# Edits to a minibinder against a DUF4365 domain-containing protein

The target is a DUF4365 domain-containing protein from Alphaproteobacteria.

Target sequence: MGRGGAGALQVVSITIQHTQECLCSAHIQALAGVAGVNLALGHCHDYGVDGQFDPVVIRGRRRITSGFPLQFQAKATTRWSMDEGHVVYDLEAKTFDDMVTRTDDECTLLLVLLCLPKEQGDWHATASHSTVLKNCCYWHVLRGEPCGGDTTKRIRIPEGQVLTPQSLLELMEAEKLRRMQSWR

Starting binder: RRTRYAFTLYRFGGRTYLRLFEYEEDDDDDDASDYDLELVATLELPGPFPSPAELRQAKEAMVAAAR

This is the structural model for those sequences.
């Protein structure tokens, strides 16, 4: 019936939410590394920006960071579903509003959503020949009117919008083209 | 050939940045994917985001300084 009292420092694990965030960061870091792009992760809140991809270009014989950046807000969740070819996820209304109110002059801000299996035991597997980070990140550019007053906003992400090294490079090329058209 | 400019505006690390790029547009080729862009300048802007008028002034000043 009784429980032992607390009288000393207790060493505890990080939260489940923090574990999910770490896994999302690991997915993103692996993708950026394989794509050959620079990644900067934010430590402090930067108006809903968790990180930034920067292209690396060759100038003469040097590699330099000299491109159009692509920013992202990262989320990880076990609360997602598939409906009619779309990933369905309830995003915090404040986050949605911050992302849809950016102007055309600003660089693109992606939602990057890691859709984890429901069971924590399925999130990661290590073997001598491989390490598996389960499932994948999806990417989306949110559009629409701010929700105001709402707690969450349901979003639908086409299932084909998987973030891979190749799709990341394609998104960065698309951002280059968009920026080149903005001052003609 | 015509000199063209491109900009990107972003906020990161609590700071606001405006990057200016330059490229040469070939009148005979409309495929922008092949143009070489040169980063000409990065400007840290004061405060949070600029008003539309402040942004236009900053862009114009950066282009003028690049010439």
């Amino acid at each position: 019936m009784g429980r032992g009292g607390a009288g000393a420092l207790q060493v505890v694990s990080i939260t489940i939410q923090h574990t999910q965030e770490c896994l999302c960061s690991a997915h993103i870091q692996a993708l950026a590394g394989v794509a050959g792009v620079n990644l900067a992760l934010g430590h402090c809140h930067d108006y809903g920006v968790d990180g930034q991809f920067d292209p690396v270009v060759i100038r003469g014989r040097r590699r330099i960071t000299s491109g159009f950046p692509l920013q992202f807000q990262a989320k990880a969740t076990t609360r997602w579903s598939m409906d009619e070819g779309h990933v369905v996820y309830d995003l915090e209304a404040k986050t949605f509003d911050d992302m849809v109110t950016r102007t055309d002059d600003e660089c693109t801000l992606l939602l990057v959503l890691l859709c984890l299996p429901k069971e924590q035991g399925d999130w990661h597997a290590t073997a001598s020949h491989s390490t598996v980070l389960k499932n994948c990140c999806y990417w989306h550019v949110l559009r629409g009117e701010p929700c105001g007053g709402d707690t969450t906003k349901r979003i639908r992400i086409p299932e084909g919008q998987v973030l891979t090294p190749q799709s990341l490079l394609e998104l960065m090329e698309a951002e280059k083209l968009r920026r080149m058209q903005s001052w003609r | 050939r015509r000199t063209r400019y491109a900009f990107t505006l972003y906020r990161f690390g609590g700071r606001t940045y405006l990057r200016l790029f330059e490229y040469e547009e070939d009148d005979d080729d409309d495929d922008a994917s092949d143009y070489d862009l040169e980063l000409v300048a990065t400007l840290e802007l004061p405060g949070p985001f600029p008003s539309p008028a402040e942004l236009r002034q900053a862009k114009e000043a950066m282009v003028a300084a690049a010439r």

Every structure and every change in binding described here is a computed prediction, not a measurement.

Round 1. The binder takes glutamate in place of Leu9 and glutamine in place of Arg19. Leu9, in the first strand, pairs its backbone with target Asp105 and Cys107 and rests against Glu106; Arg19 forms a salt bridge with target Asp54. Introduced into this binder, the edits are a large predicted setback for binding. No reliable complex emerges, perhaps because one edit brings negative charge to an acidic patch while the other removes an ion pair.

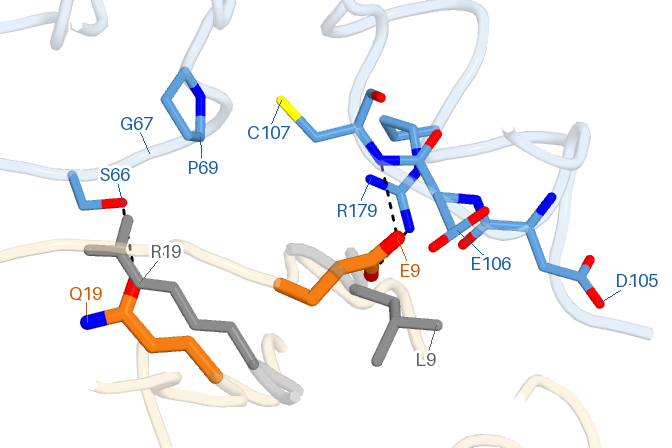
Glutamate at 9 and glutamine at 19 near target Gly67, Asp105, Glu106 and Cys107, with old side chains gray, new ones orange and target residues blue. The close-ups each come from a single predicted structure, whose polar contacts are dashed; the description keeps to bonds found in a majority of the models.

Round 2. Alanine goes in place of Phe21, which lies in the second strand against target Ser66, Gly67 and Phe68, and glutamate in place of Asp36, a loop residue without a steady partner. As I read the prediction, the pair is a gain for binding. Ala21 touches only Phe68, and Glu36 stays free, but binder Arg19 now packs against target Phe68 and Pro69. Less bulk may let this target loop settle closer. Both edits are kept.

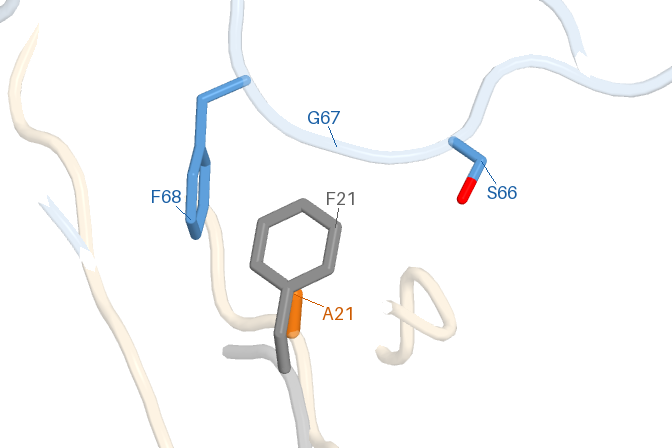
Alanine at 21 with target Ser66, Gly67 and Phe68.

Round 3. The edits are alanine in place of Thr8 and proline in place of Leu37. Thr8 touches target Phe68, Pro69 and Arg179 and hydrogen-bonds to the Cys107 backbone; Leu37, in a loop, meets target Ser66, Gly67, Phe68, Lys176 and Met180. Should both be made, recognition of the target is expected to improve. Ala8 retains Phe68, while Pro37 retains Phe68, Lys176 and Met180. Binder Glu36 gains a salt bridge with Lys176, and binder Leu39 a backbone hydrogen bond to Ser66. Proline may stiffen the loop in a useful shape. Both are carried forward.

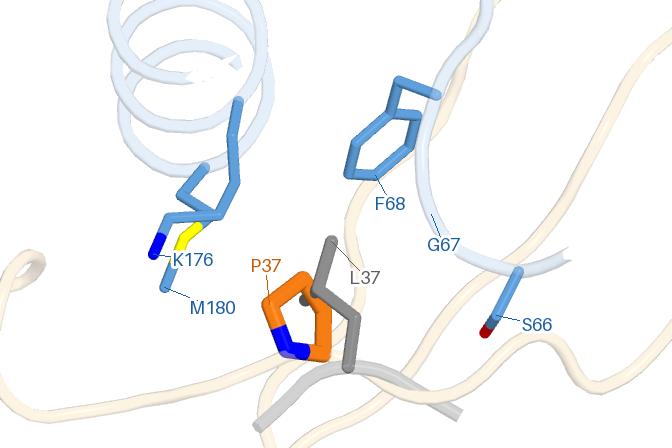
Proline at 37 with target Ser66, Phe68, Lys176 and Met180.

Round 4. Isoleucine goes in place of Ala6 and threonine in place of Tyr23. Both old strand residues touch target Met180, and Ala6 also touches Phe68. Relative to the best design so far, the pair is predicted to disfavor complex formation strongly. Ile6 trades Met180 for Arg179, and Thr23 has no lasting contact. Uncovering the nonpolar methionine is a plausible cost, as is crowding at position 6.

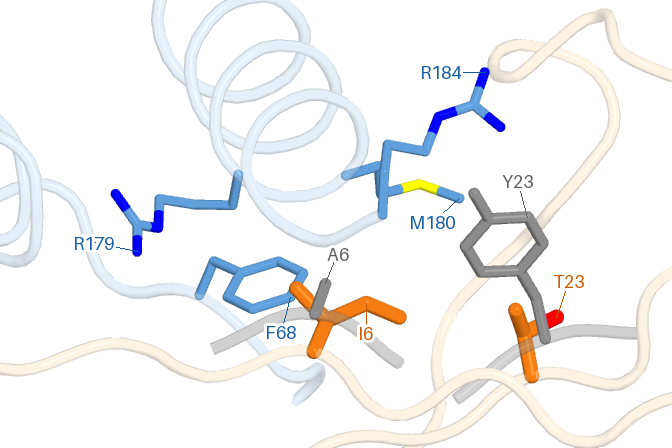
Isoleucine at 6 and threonine at 23 with target Phe68, Arg179 and Met180.

Round 5. The binder takes alanine in place of Tyr10, which lies against target Gln52, Pro69 and Cys107, and aspartate in place of Glu38, the salt-bridge partner of target Arg59. The pair is a large computed loss for binding. Asp38 keeps the bridge, whereas Ala10 only grazes target Gln71 and Cys107. The space left by the ring is the likelier cause.

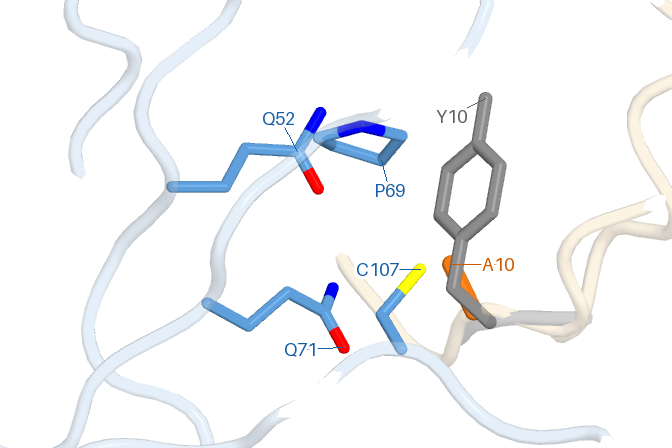
Alanine at 10 with target Gln52, Pro69, Gln71 and Cys107.

Round 6. Glutamine goes in place of Gly13, whose backbone hydrogen-bonds to target Asp46, and tryptophan in place of Phe49, a loop residue touching target Glu106. Introduced together, they are a predicted setback for binding. Trp49 still meets Glu106, but Gln13 gives up Asp46 for target Leu41 and His43. The turn may need the backbone freedom of glycine.

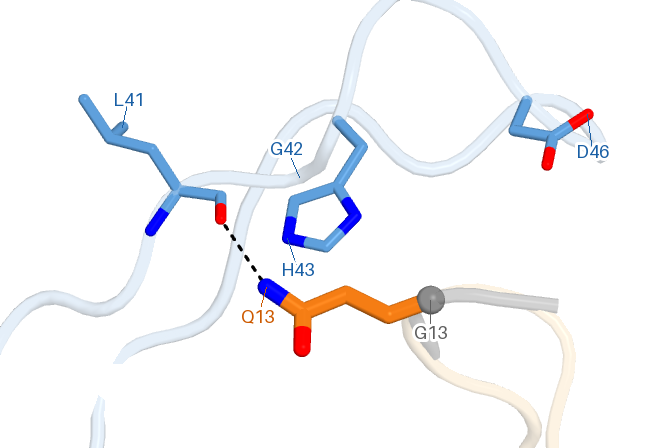
Glutamine at 13 with target Leu41, His43 and Asp46.

Round 7. The edits are lysine in place of Leu9, beside target Asp105, Glu106 and Cys107, and phenylalanine in place of Ala21, beside target Phe68. The way I see the model, this is a heavy loss for binding. Lys9 forms no salt bridge with the nearby acids and loses the backbone bond to Asp105. Position 9 may prefer a nonpolar side chain to either charge, although restoring the ring at 21, which regains target Gly67, could also be responsible.

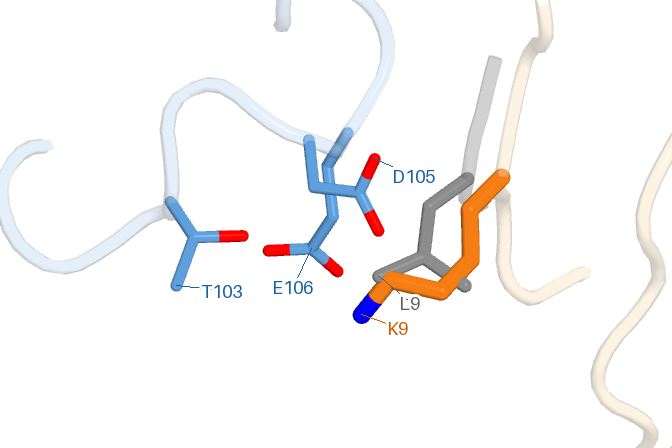
Lysine at 9 with target Thr103, Asp105 and Glu106.

Round 8. Isoleucine goes in place of Ala8, which touches target Phe68, and lysine in place of Arg11, which lies against target Tyr47 and bonds through its backbone to Gln71. With these edits, recognition is expected to deteriorate sharply. Lys11 keeps the same partners, and Ile8 adds target Pro69, Cys107 and Arg179. The contacts alone do not explain the result; isoleucine may overfill a tight site.

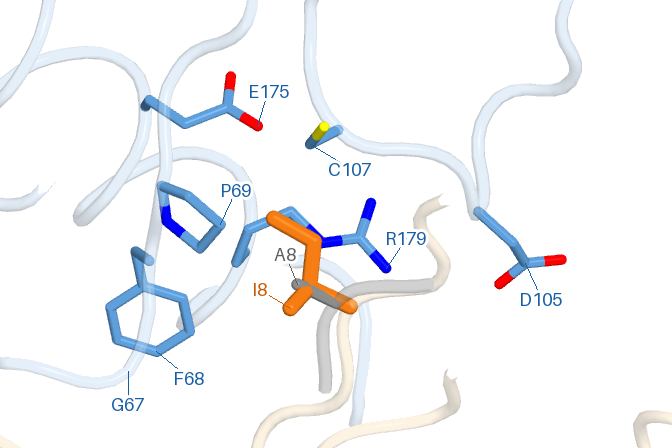
Isoleucine at 8 with target Phe68, Pro69, Cys107 and Arg179.

Round 9. The binder takes glutamine in place of Phe12, which covers target Ala40, Leu41, Gly42, Val49, Gly51 and Gln52, and leucine in place of Ala32, which brushes target Leu177 and Met180. Against the best design so far, the pair seems in the model to leave complex formation about unaffected. Gln12 only skims Ala40 and Gln52, while Leu32 packs against Met180 and Gln181. A gain may offset a loss, or the ring may matter less than its contacts suggest. Neither edit is kept.

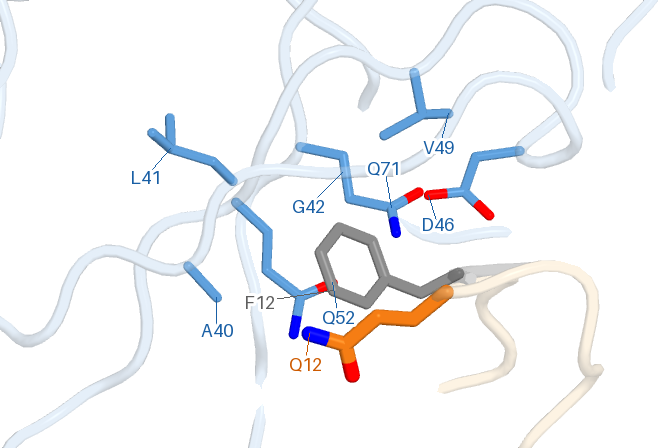
Glutamine at 12 with target Ala40, Leu41, Val49 and Gln52.

Round 10. Leucine goes in place of Phe7, which touches target Trp183 and bonds through its backbone to Arg179, and tyrosine in place of Phe12, on the target patch around Ala40. The pair is a severe predicted loss for binding. The binder finds no dependable position. The added hydroxyl may not fit, or the first strand may need the ring at 7.

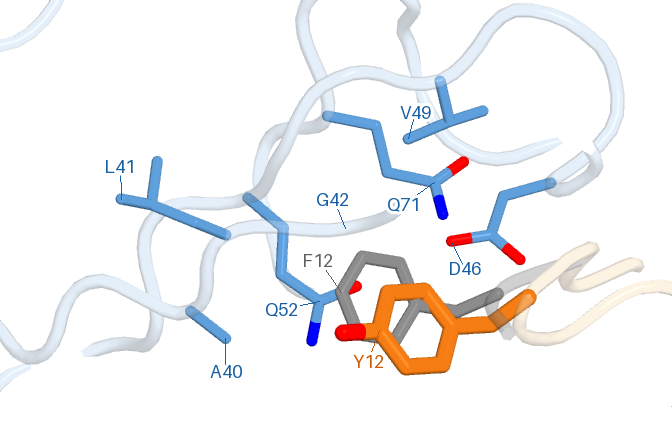
Tyrosine at 12 with target Ala40, Gly42, Val49 and Gln52.

Round 11. The edits are leucine in place of Arg11, next to target Tyr47 and Gln71, and alanine in place of Pro37, next to target Phe68, Lys176 and Met180. In this binder they are a major computed setback for binding. The complex is too uncertain to assign contacts. A looser loop and the loss of a long, charged side chain are both possible causes.

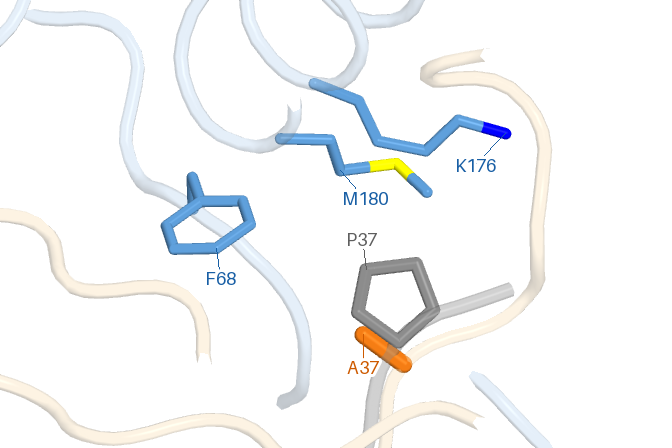
Alanine at 37, overlaid on the earlier design's pose, with target Phe68, Lys176 and Met180.

Round 12. Glutamate goes in place of Tyr5, a strand residue just reaching target Trp183, and tryptophan in place of Asp30, a loop residue with no regular partner. To my eye, the prediction is a large loss for binding. No trustworthy arrangement appears. The old contacts are too slight to explain this; the binder's own fold may be disturbed.

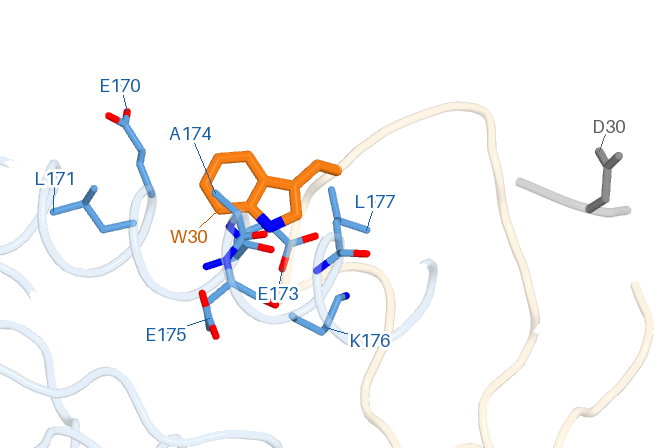
Tryptophan at 30, overlaid on the earlier design's pose, with target Glu173, Lys176 and Leu177.

Round 13. The binder takes tryptophan in place of Tyr23, which rests on target Met180, and histidine in place of Asp34, a loop residue without stable target contact. Should both be made, recognition is predicted to improve. Trp23 stays on Met180, and His34 remains free. The broader ring may cover the methionine better, though removing a charge from the binder's acidic loop may also help. Both edits are kept.

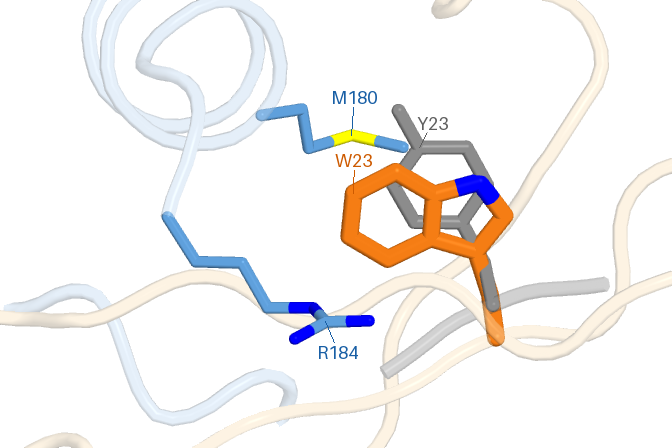
Tryptophan at 23 with target Met180 and Arg184.

Round 14. Arginine goes in place of Glu22, in the second strand, and proline in place of Asp30; neither old residue holds on to the target. Relative to the best design so far, the pair is expected to leave complex formation essentially unaffected. The new residues also stay clear of the interface, which probably explains the tolerance. They are not carried forward.

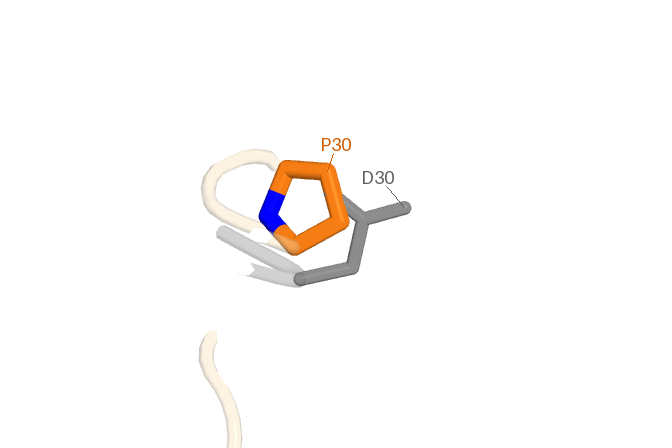
Proline at 30, with no target residue near enough to be drawn.

Round 15. The edits are leucine in place of Tyr10, against target Gln52, Pro69 and Cys107, and threonine in place of Ser33, against target Leu177. The pair is computed to be roughly binding-neutral. Thr33 keeps Leu177, and Leu10 keeps Pro69 and Cys107. Binder Arg11 gains a salt bridge with target Glu106 but nears the like charge of Arg102. Leucine apparently supplies nonpolar bulk that alanine lacks. Neither edit is kept.

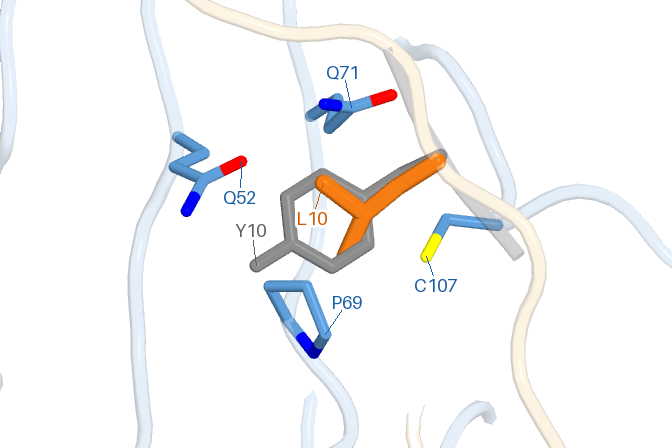
Leucine at 10 with target Gln52, Pro69, Gln71 and Cys107.

The best design overall comes from round 13 and carries Ala8, Ala21, Trp23, His34, Glu36 and Pro37. It is predicted to bind far better than the starting binder.

Final binder: RRTRYAFALYRFGGRTYLRLAEWEEDDDDDDASHYEPELVATLELPGPFPSPAELRQAKEAMVAAAR

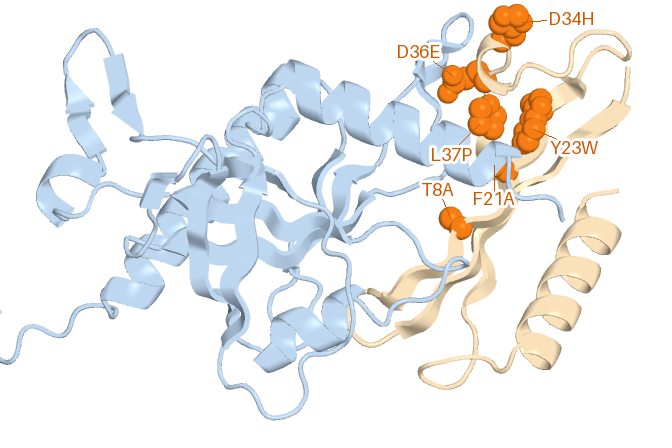
The whole final complex, with the target pale blue, the binder pale orange and the side chains that differ from the start as orange spheres.

Because the edits came in pairs, preferences at single positions are inferences. The predictions favor a first strand that bonds through its backbone to target Arg179, Cys107 and Gln71, with Phe7, a nonpolar Leu9, tyrosine or leucine at 10, and Arg11. Binder Phe12 covers the target patch around Ala40, although its importance is uncertain, and glycine suits the turn that follows.

Around target Phe68 they favor compact residues: alanine at binder positions 6, 8 and 21, and proline at 37. Over target Met180 they favor a large aromatic residue at 23. Salt bridges complete the modelled interface, joining binder Arg19, Glu36, Glu38 and Lys59 to target Asp54, Lys176, Arg59 and Asp105, respectively. The predictions weigh against charge at 9, added bulk near Phe68, and small side chains at 10 or 23.